# Antibody Fv variants against a four-helix bundle protein

The target is a four-helix bundle protein. Its binding site combines a loop and the start of a helix near the N-terminus, helical surface from the middle of the chain, and the C-terminal helix with its short tail.

Target sequence: MRNDKDNLIVKLTFEFALEIISFSEEIRKTNRFEMASQIFRSGTSIGANIREAQNAESKADFIHKFKISAKETDELLFWLELCQNSEFYPNPNEELFKKLQSINLIISKIISSSKKG

Starting Fv: VH: EVQLVESGGGLVQPGGSLRLSCAASGFTFSDFAMNWVRQAPGKGLEWVGEIFDADLGYTTHYAESVKGRFTISRDDSKNSLYLQMNSLKTEDTAVYYCARLVFMPFFIEDEDDRRSPWGQGTTVTVSS VL: DIVMTQTPLSLSVTPGQPASISCKSSQSLLGPLGVQVLNWVLQKPGQSPQRLIYEGSNRDSGVPDRFSGSGSGTDFTLKISRVEAEDVGVYYCMQLLLLVTFGQGTKLEIK

The two are predicted to dock like this:
Amino acid sequence: MRNDKDNLIVKLTFEFALEIISFSEEIRKTNRFEMASQIFRSGTSIGANIREAQNAESKADFIHKFKISAKETDELLFWLELCQNSEFYPNPNEELFKKLQSINLIISKIISSSKKG
Amino acid sequence: EVQLVESGGGLVQPGGSLRLSCAASGFTFSDFAMNWVRQAPGKGLEWVGEIFDADLGYTTHYAESVKGRFTISRDDSKNSLYLQMNSLKTEDTAVYYCARLVFMPFFIEDEDDRRSPWGQGTTVTVSS
Amino acid sequence: DIVMTQTPLSLSVTPGQPASISCKSSQSLLGPLGVQVLNWVLQKPGQSPQRLIYEGSNRDSGVPDRFSGSGSGTDFTLKISRVEAEDVGVYYCMQLLLLVTFGQGTKLEIK
Repeated sequence: MRNDKDNLIVKLTFEFALEIISFSEEIRKTNRFEMASQIFRSGTSIGANIREAQNAESKADFIHKFKISAKETDELLFWLELCQNSEFYPNPNEELFKKLQSINLIISKIISSSKKG
Repeated sequence: EVQLVESGGGLVQPGGSLRLSCAASGFTFSDFAMNWVRQAPGKGLEWVGEIFDADLGYTTHYAESVKGRFTISRDDSKNSLYLQMNSLKTEDTAVYYCARLVFMPFFIEDEDDRRSPWGQGTTVTVSS
Repeated sequence: DIVMTQTPLSLSVTPGQPASISCKSSQSLLGPLGVQVLNWVLQKPGQSPQRLIYEGSNRDSGVPDRFSGSGSGTDFTLKISRVEAEDVGVYYCMQLLLLVTFGQGTKLEIK
């Protein structure tokens, strides 16, 4: 592994992915495999794309990877809100939403900084 | 030249409301996130909140001390940033600055866009 | 949620002597691609704040080279190699990585 442990967005997205894995397993225990799979994929893909971006060959490639993570963040938020508003799924804890908000903030600020009209 | 000019400050009683404006010129206002920062008399700088550009849905974030009471908005057609302040408290007494706080100039090629302008500030006094 | 702590809060310096201001964050400010998301801001008496240093060590346009920023992660330093009368004011570190927070400020005076 690269020595990126002090990079905040890499650290936050890795820690978040571990929490998402735990939550997706909670859903699997209810036999709701499709929702568990969606949450697992989208929630771990955020960090995977952020880590891949650390090896980007250009600023444009770097921003593209962050845009992919932004799309995964929006998708995951949708799945988590469905869980929160449906009697069929466990409720995500508030800490999960707070950490996702922090990640989304950093991703959004990076994407916003790259735009030139 | 890049300019940010705040207005709308004044004297208001606790529990009252006030709306601040910031007129921007000299840059493409619609491309940038914008911020409010305040400074109480004799105290340091305190971030109030931000609003992103249209591509990021005009999303807003606030300091905990003002969340639920203050609302940031913008009108890109008028190059204007706004701060609606409700349920004002005496601790909200401050000079309020409009600022373009550039997150990571590293990603910005245009030298003028890398600059981080601040306005001159407008004074809000909350007192009985 | 990132707390920024400055030391000292006040500094009185003989003209021509060096000055050093420390800023410590509660979390790493290391951003993507190795960029430190930390700025130094100067507010001169009676003026609006203005950015002095960005990304830990880059001087803004028009900032004299006697100002230098260094550090990484959680520990950052602003140094003035030879203090001049025009350097008086309050210096703030600030982070922009997770929301925005300022240090308490360091007031620089000439003695």

Every structure and binding outcome here comes from computation, with no experiment behind it. Binder residues carry H: for the heavy chain or L: for the light chain, and target residues have no prefix. Numbering is sequential along each chain. Each step is compared with the parent sequence, the best design up to that point.

Step 1. Owing to H:E50Y and H:L56K, both in CDR-H2, the complex is predicted to weaken sharply. In the parent sequence, H:E50 lies at the edge of L105 and K109, and H:L56 rests against S108 and S112. The variant cannot be placed reliably on the target, so its contacts are unknown. Removing an acid and adding a lysine beside this lysine-rich helix may be electrostatically unfavorable. Neither edit is kept.

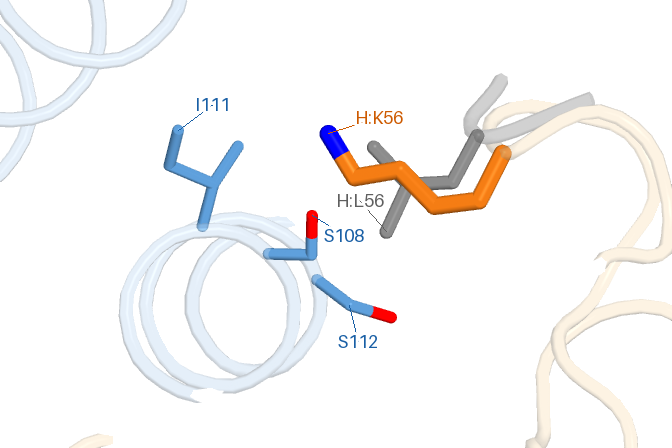
H:L56K is shown near S108, I111 and S112, with the old side chain gray, the new one orange and target residues blue. Dashes in these pictures mark polar contacts in a single prediction; the discussion ignores those that don't recur across predictions.

Step 2. For predicted binding, the CDR-L1 pair L:P32V and L:G34N is neutral. Valine keeps the proline's hydrophobic contacts with F62 and I110 and adds F66. L:N34 grazes N3, where the glycine has no lasting contact, while H:F107 loses I63. These small changes may offset one another, and the parent sequence stays.

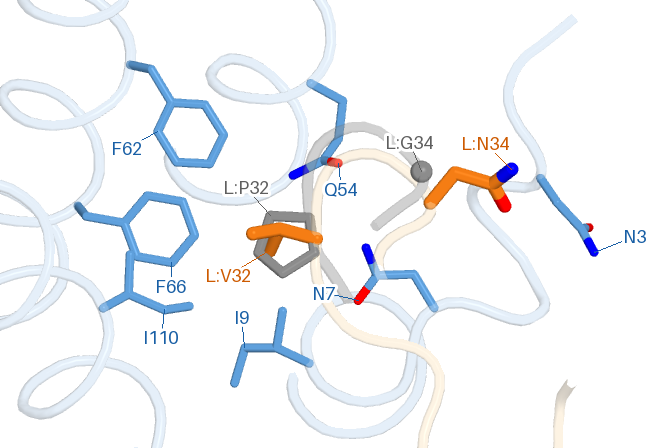
L:P32V and L:G34N are shown with N3, F62, F66 and I110.

Step 3. In the presence of L:L33G, modelled binding appears unaffected. The leucine lies against F62, whereas glycine only brushes Q54 and F62. New contacts from L:P32 to I106 and from H:D113 to K116 may make up for the missing side chain. The edit is not carried forward.

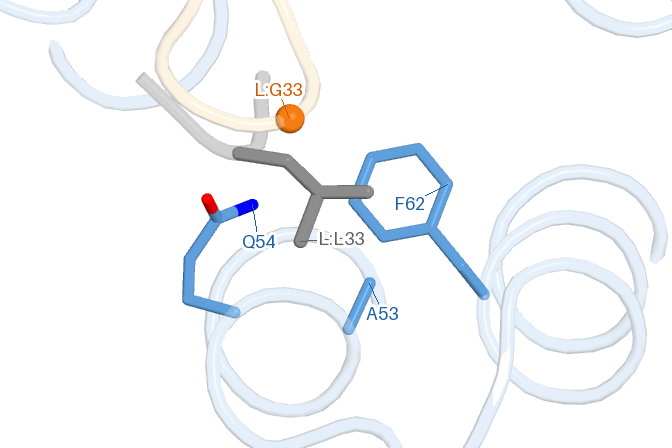
L:L33G is shown beside A53, Q54 and F62.

Step 4. When you put H:F103Y and L:L96F into the binder, predicted affinity holds. In CDR-H3, tyrosine keeps the phenylalanine's contact with K109 but loses I110. In CDR-L3, L:F96 hydrogen-bonds to K109 through its backbone, just as the leucine does. H:E50 gains a salt bridge to K109 and the H:M104 backbone bonds to S113, with no net benefit. The parent sequence stays.

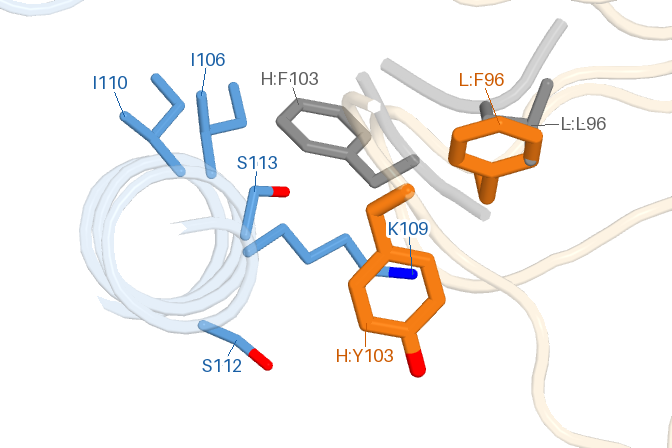
H:F103Y and L:L96F are shown around I106, K109, I110 and S113.

Step 5. The edits are H:F106L and L:P32V, and predicted affinity is maintained. H:F106 in CDR-H3 lies against K59 and bonds to it through the backbone. Leucine makes no lasting contact, but the H:F107 backbone takes over the bond, which may cushion the loss. Valine again adds F66 to F62 and I110. H:F107 trades I63 and I110 for S114, and L:S28 loses its bond to the D6 backbone. Neither edit is kept.

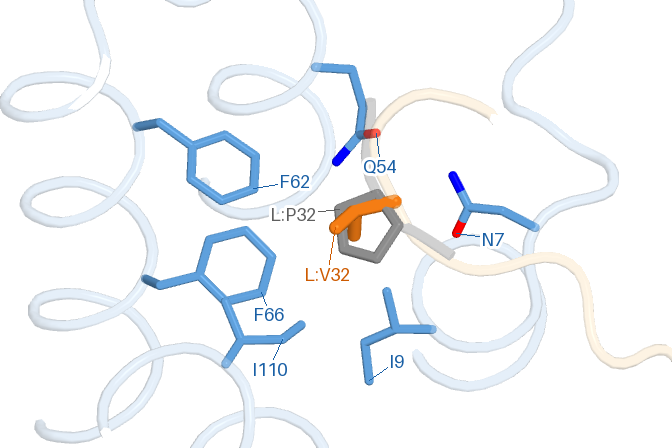
L:P32V is shown among N7, I9, F62, F66 and I110.

Step 6. The variant with H:F106L and L:L30Y keeps the predicted binding strength of the parent sequence. The K59 bond again passes to H:F107, which loses I110. Like the leucine it replaces, L:Y30 lies along D6 and N7 and pairs backbone to backbone with L8. Reliance on the main chain may be why the larger ring makes little difference. Both edits are dropped.

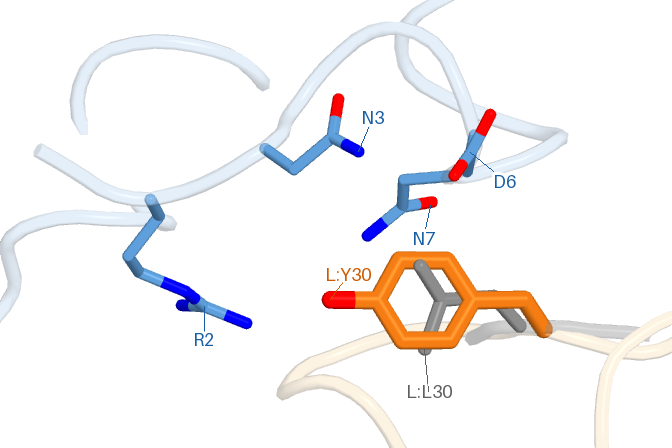
L:L30Y is shown next to R2, N3, D6 and N7.

Step 7. Owing to H:D53E and L:G31A, the modelled complex strengthens. H:D53 in CDR-H2 hardly reaches S112, while glutamate, one methylene longer, hydrogen-bonds to it. L:A31 gives up the glycine's backbone bond to N7, but neighboring L:P32 gains N7 and I9. H:F106 loses its K59 bond, and H:F107 exchanges I63 for S114. Either the longer reach or the resettled CDR-L1 could account for the gain. Both edits enter the parent sequence.

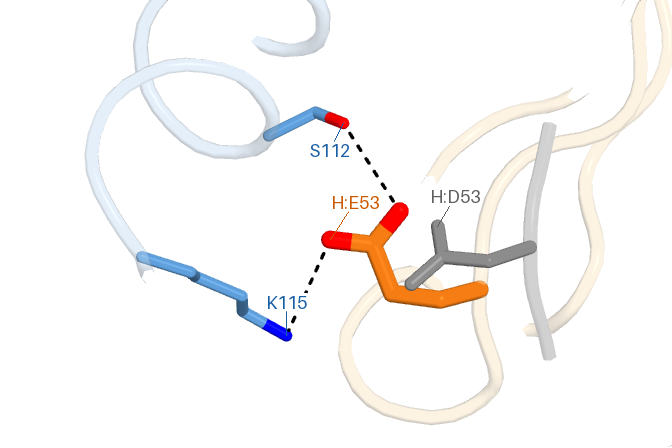
H:D53E is shown with S112 and K115.

Step 8. For predicted binding, H:F103S with L:P32Y is detrimental. H:F103 covers K109 and I110, whereas serine only skims K109 and S113. L:P32 nestles among N7, I9, F62, F66 and I110, and tyrosine retains just F62, which suggests that its ring is too bulky for this pocket. New contacts from H:M104 to I110 and L:L97 to I106, plus an L:A31 backbone bond to N7, do not rescue the pair. The parent sequence stays.

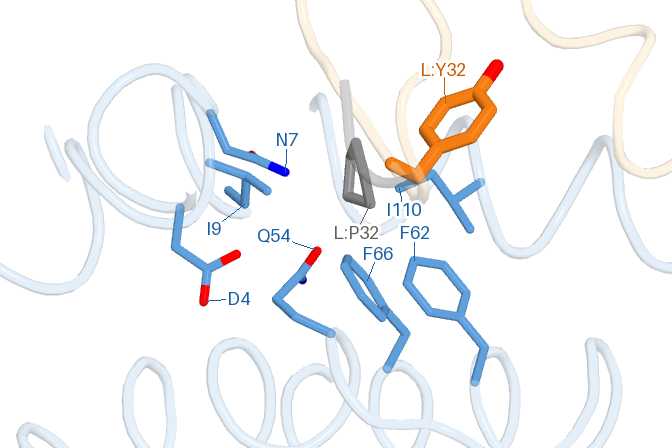
L:P32Y is shown with N7, I9, F62, F66 and I110.

Step 9. In the presence of H:P105T, computed binding appears enhanced. Neither residue at this CDR-H3 position keeps in contact with the target. Elsewhere, L:Q27 gains L8, H:F52 loses L105 and H:L56 loses S108. These contacts do not explain the gain, though removing proline's backbone constraint may let the loop sit more comfortably. The edit is carried forward.

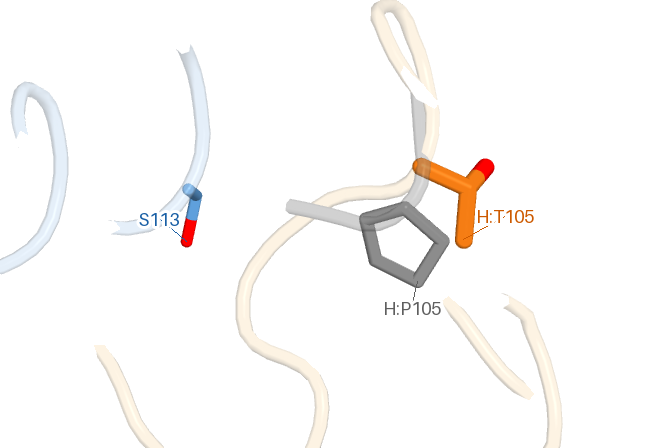
H:P105T is shown with S113.

Step 10. When you put H:F52K and H:M104V into the binder, expected affinity falls. The H:F52 ring in CDR-H2 spans S108, K109 and S112, while lysine scarcely meets K109. H:V104, like the methionine, only grazes S113. Packing also disappears between H:E53 and S112 and between H:L56 and I111. Swapping a broad ring for a positive charge near K109 is a plausible cause, although the valine may contribute. Neither edit is kept.

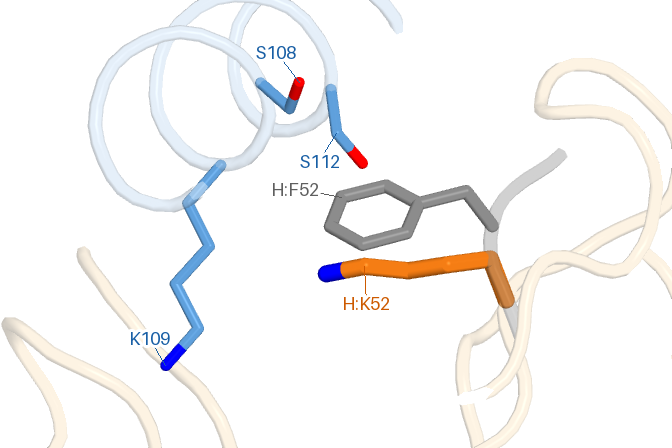
H:F52K is shown beside S108, K109 and S112.

Step 11. The edit is L:L97I, and predicted affinity is maintained. Both isomers rest against L8, so this CDR-L3 contact seems to accept either branching pattern. H:F52 gains L105 and H:F107 gains I63 and S113, while H:F103 loses S113 and L:Q27 loses L8. The parent sequence keeps leucine.

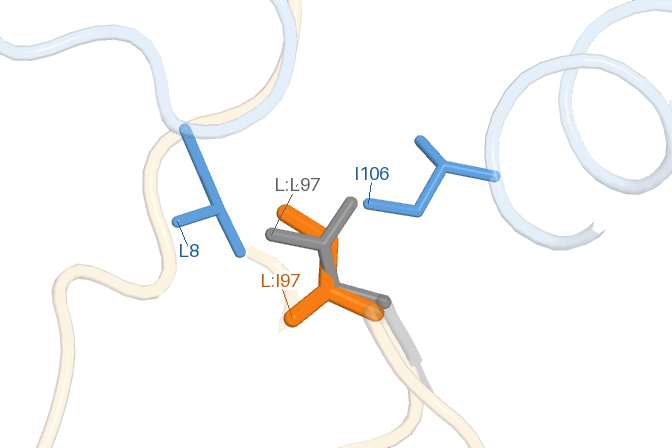
L:L97I is shown with L8 and I106.

Step 12. The modelled interaction of the H:M104F variant loses strength against the parent sequence. Phenylalanine presses on S113, which methionine only brushes, and H:F52 gains L105. However, L:Q27 loses L8 and L:P32 loses F66. The rigid ring may shift the Fv at the expense of light-chain packing. Methionine stays.

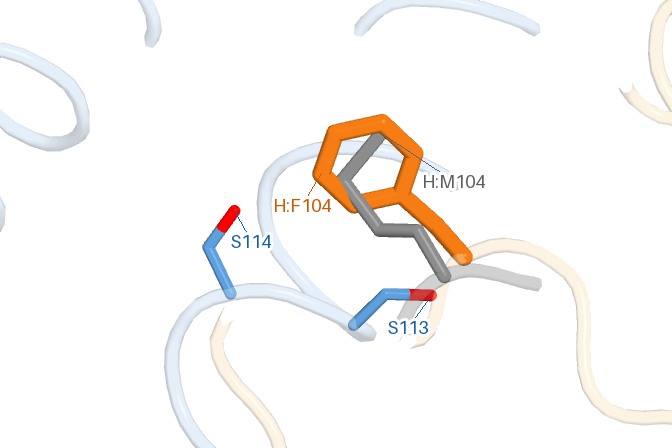
H:M104F is shown near S113 and S114.

Step 13. Owing to H:F103Q and L:P32M, the complex is predicted to weaken. Glutamine keeps K109 but loses the phenylalanine's contacts with I110 and S113. Methionine retains I9, Q54, F62 and F66 and reaches I50 and A53, giving up the proline's N7 and I110. H:F32 also loses K116. As in step 8, both edited positions let go of I110, which may matter, but their effects cannot be separated. Both edits are dropped.

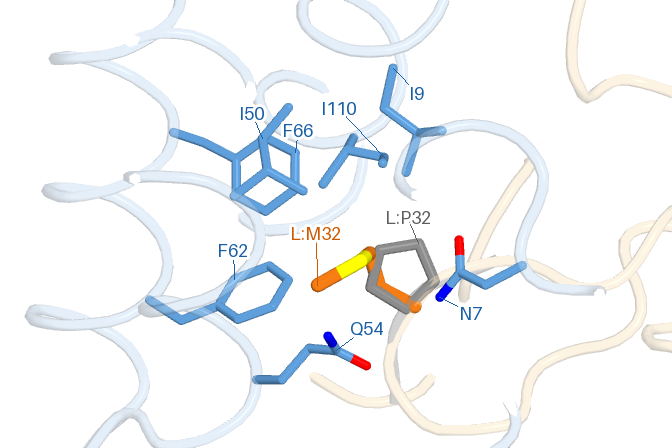
L:P32M is shown among I9, I50, Q54, F62, F66 and I110.

Step 14. For predicted binding, H:E53Q with L:L96G is beneficial. Glutamine gives up the glutamate's salt bridge and packing with K115, keeps its hold on S112, and adds a hydrogen bond to the S112 backbone. An amide can donate such a bond, which a carboxylate cannot. L:G96 preserves the backbone bond to K109.

Around them, H:M104 settles onto K109 and I110, H:F103 leaves K109 and H:F32 leaves K116. H:D113 replaces H:D55 as a salt-bridge partner of K115. The gain may come from the added bond, from room freed by glycine, or from both. The two edits join the parent sequence.

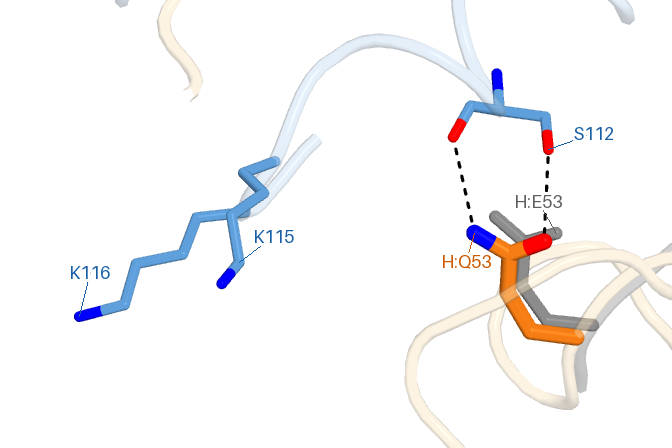
H:E53Q is shown with S112, K115 and K116.

Step 15. In the presence of H:D31N, modelled binding appears unaffected. The CDR-H1 aspartate skims K115, and asparagine leans on K116 instead. A negative charge here seems to matter little despite the nearby lysines, perhaps because the tail is exposed to solvent. The edit is not kept.

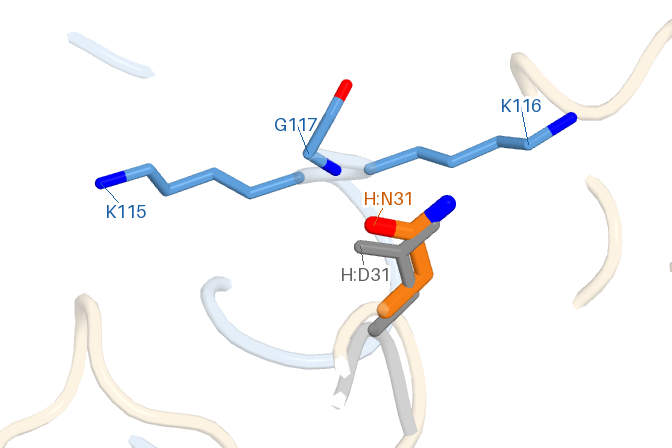
H:D31N is shown beside K115, K116 and G117.

Step 16. When you put H:F52R and L:G96A into the binder, predicted affinity falls steeply. Arginine hydrogen-bonds to S108 and still touches S112, but it replaces the ring's packing on K109 with a nearby positive charge. L:A96 loses the backbone bond to K109, as does L:L99. H:Q53 loses its bond to the S112 backbone and H:L56 leaves I111, while H:D31 gains K116. Repulsion that dislodges K109 is a likely cause, since leucine, phenylalanine and glycine at L:96 all support the bond, though alanine is not tested alone. Neither edit is kept.

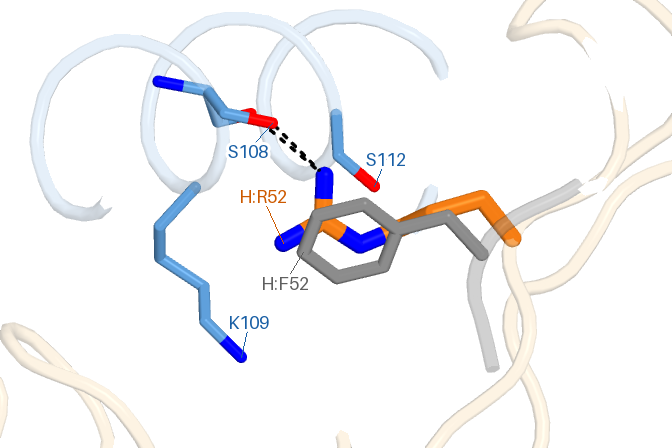
H:F52R is shown with S108, K109 and S112.

Step 17. The edits are H:F106D and H:F107Q, and predicted affinity is maintained. H:F106 only brushes I110 and S114, and aspartate has no lasting contact. H:Q107 keeps the phenylalanine's K59 and S114 contacts but loses F62. Both rings appear dispensable in this background. The parent sequence stays.

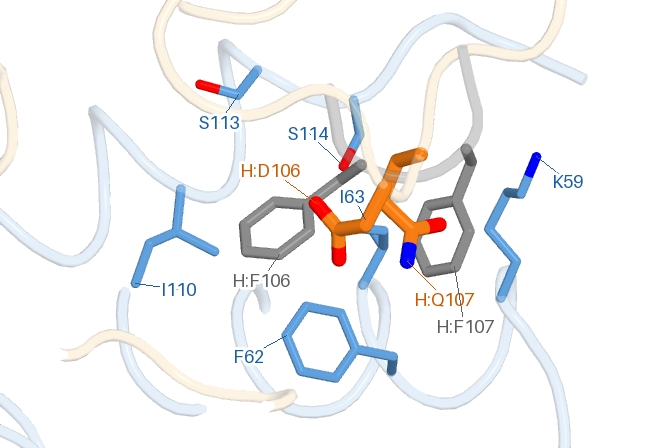
H:F106D and H:F107Q are shown with K59, F62, I110 and S114.

The best design overall comes from step 14. It differs from the start by H:D53Q, H:P105T, L:G31A and L:L96G, and its predicted binding is far better, with a confidently modelled interface.

Final Fv: VH: EVQLVESGGGLVQPGGSLRLSCAASGFTFSDFAMNWVRQAPGKGLEWVGEIFQADLGYTTHYAESVKGRFTISRDDSKNSLYLQMNSLKTEDTAVYYCARLVFMTFFIEDEDDRRSPWGQGTTVTVSS VL: DIVMTQTPLSLSVTPGQPASISCKSSQSLLAPLGVQVLNWVLQKPGQSPQRLIYEGSNRDSGVPDRFSGSGSGTDFTLKISRVEAEDVGVYYCMQGLLLVTFGQGTKLEIK

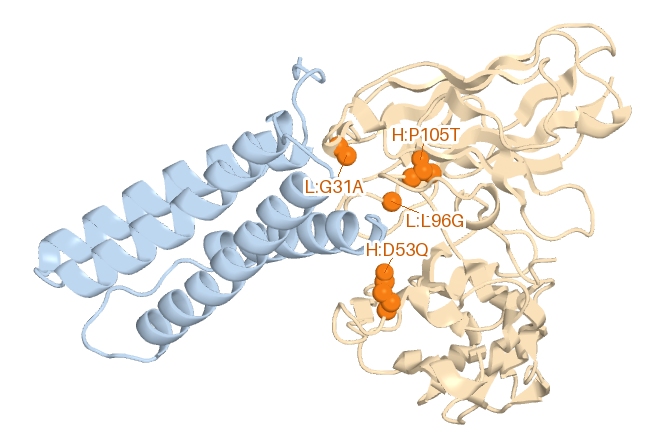
The whole final complex is shown with the target pale blue, the binder pale orange and side chains that differ from the start as orange spheres.

The predictions favor a binder that surrounds K109 and follows the C-terminal helix. K109 takes a salt bridge from H:E50, backbone hydrogen bonds from L:G96 and L:L99, and nonpolar cover from aromatic H:F52 and flexible H:M104. S112 suits a polar side chain at H:53 long enough to hydrogen-bond, with glutamine in the best design. Aliphatic residues line the rest of the helix: H:L56 at I111 and S112, and L:L97 to L:L99 around L105 and I106.

On the other side of the site, the models favor a compact hydrophobic residue at L:32, proline or valine, against F62, F66 and I110, and backbone pairing between L:30 and L8. Threonine is preferred to proline at H:105, while L:A31 and L:G96 are supported only as members of pairs. H:31, H:106, H:107 and L:33 tolerate the replacements tried.

The predictions argue against positive charge at H:52 and phenylalanine at H:104. They also disfavor H:E50Y combined with H:L56K, and loss of the H:103 ring combined with a larger residue at L:32. Of these warnings, only the one about H:104 rests on an isolated edit.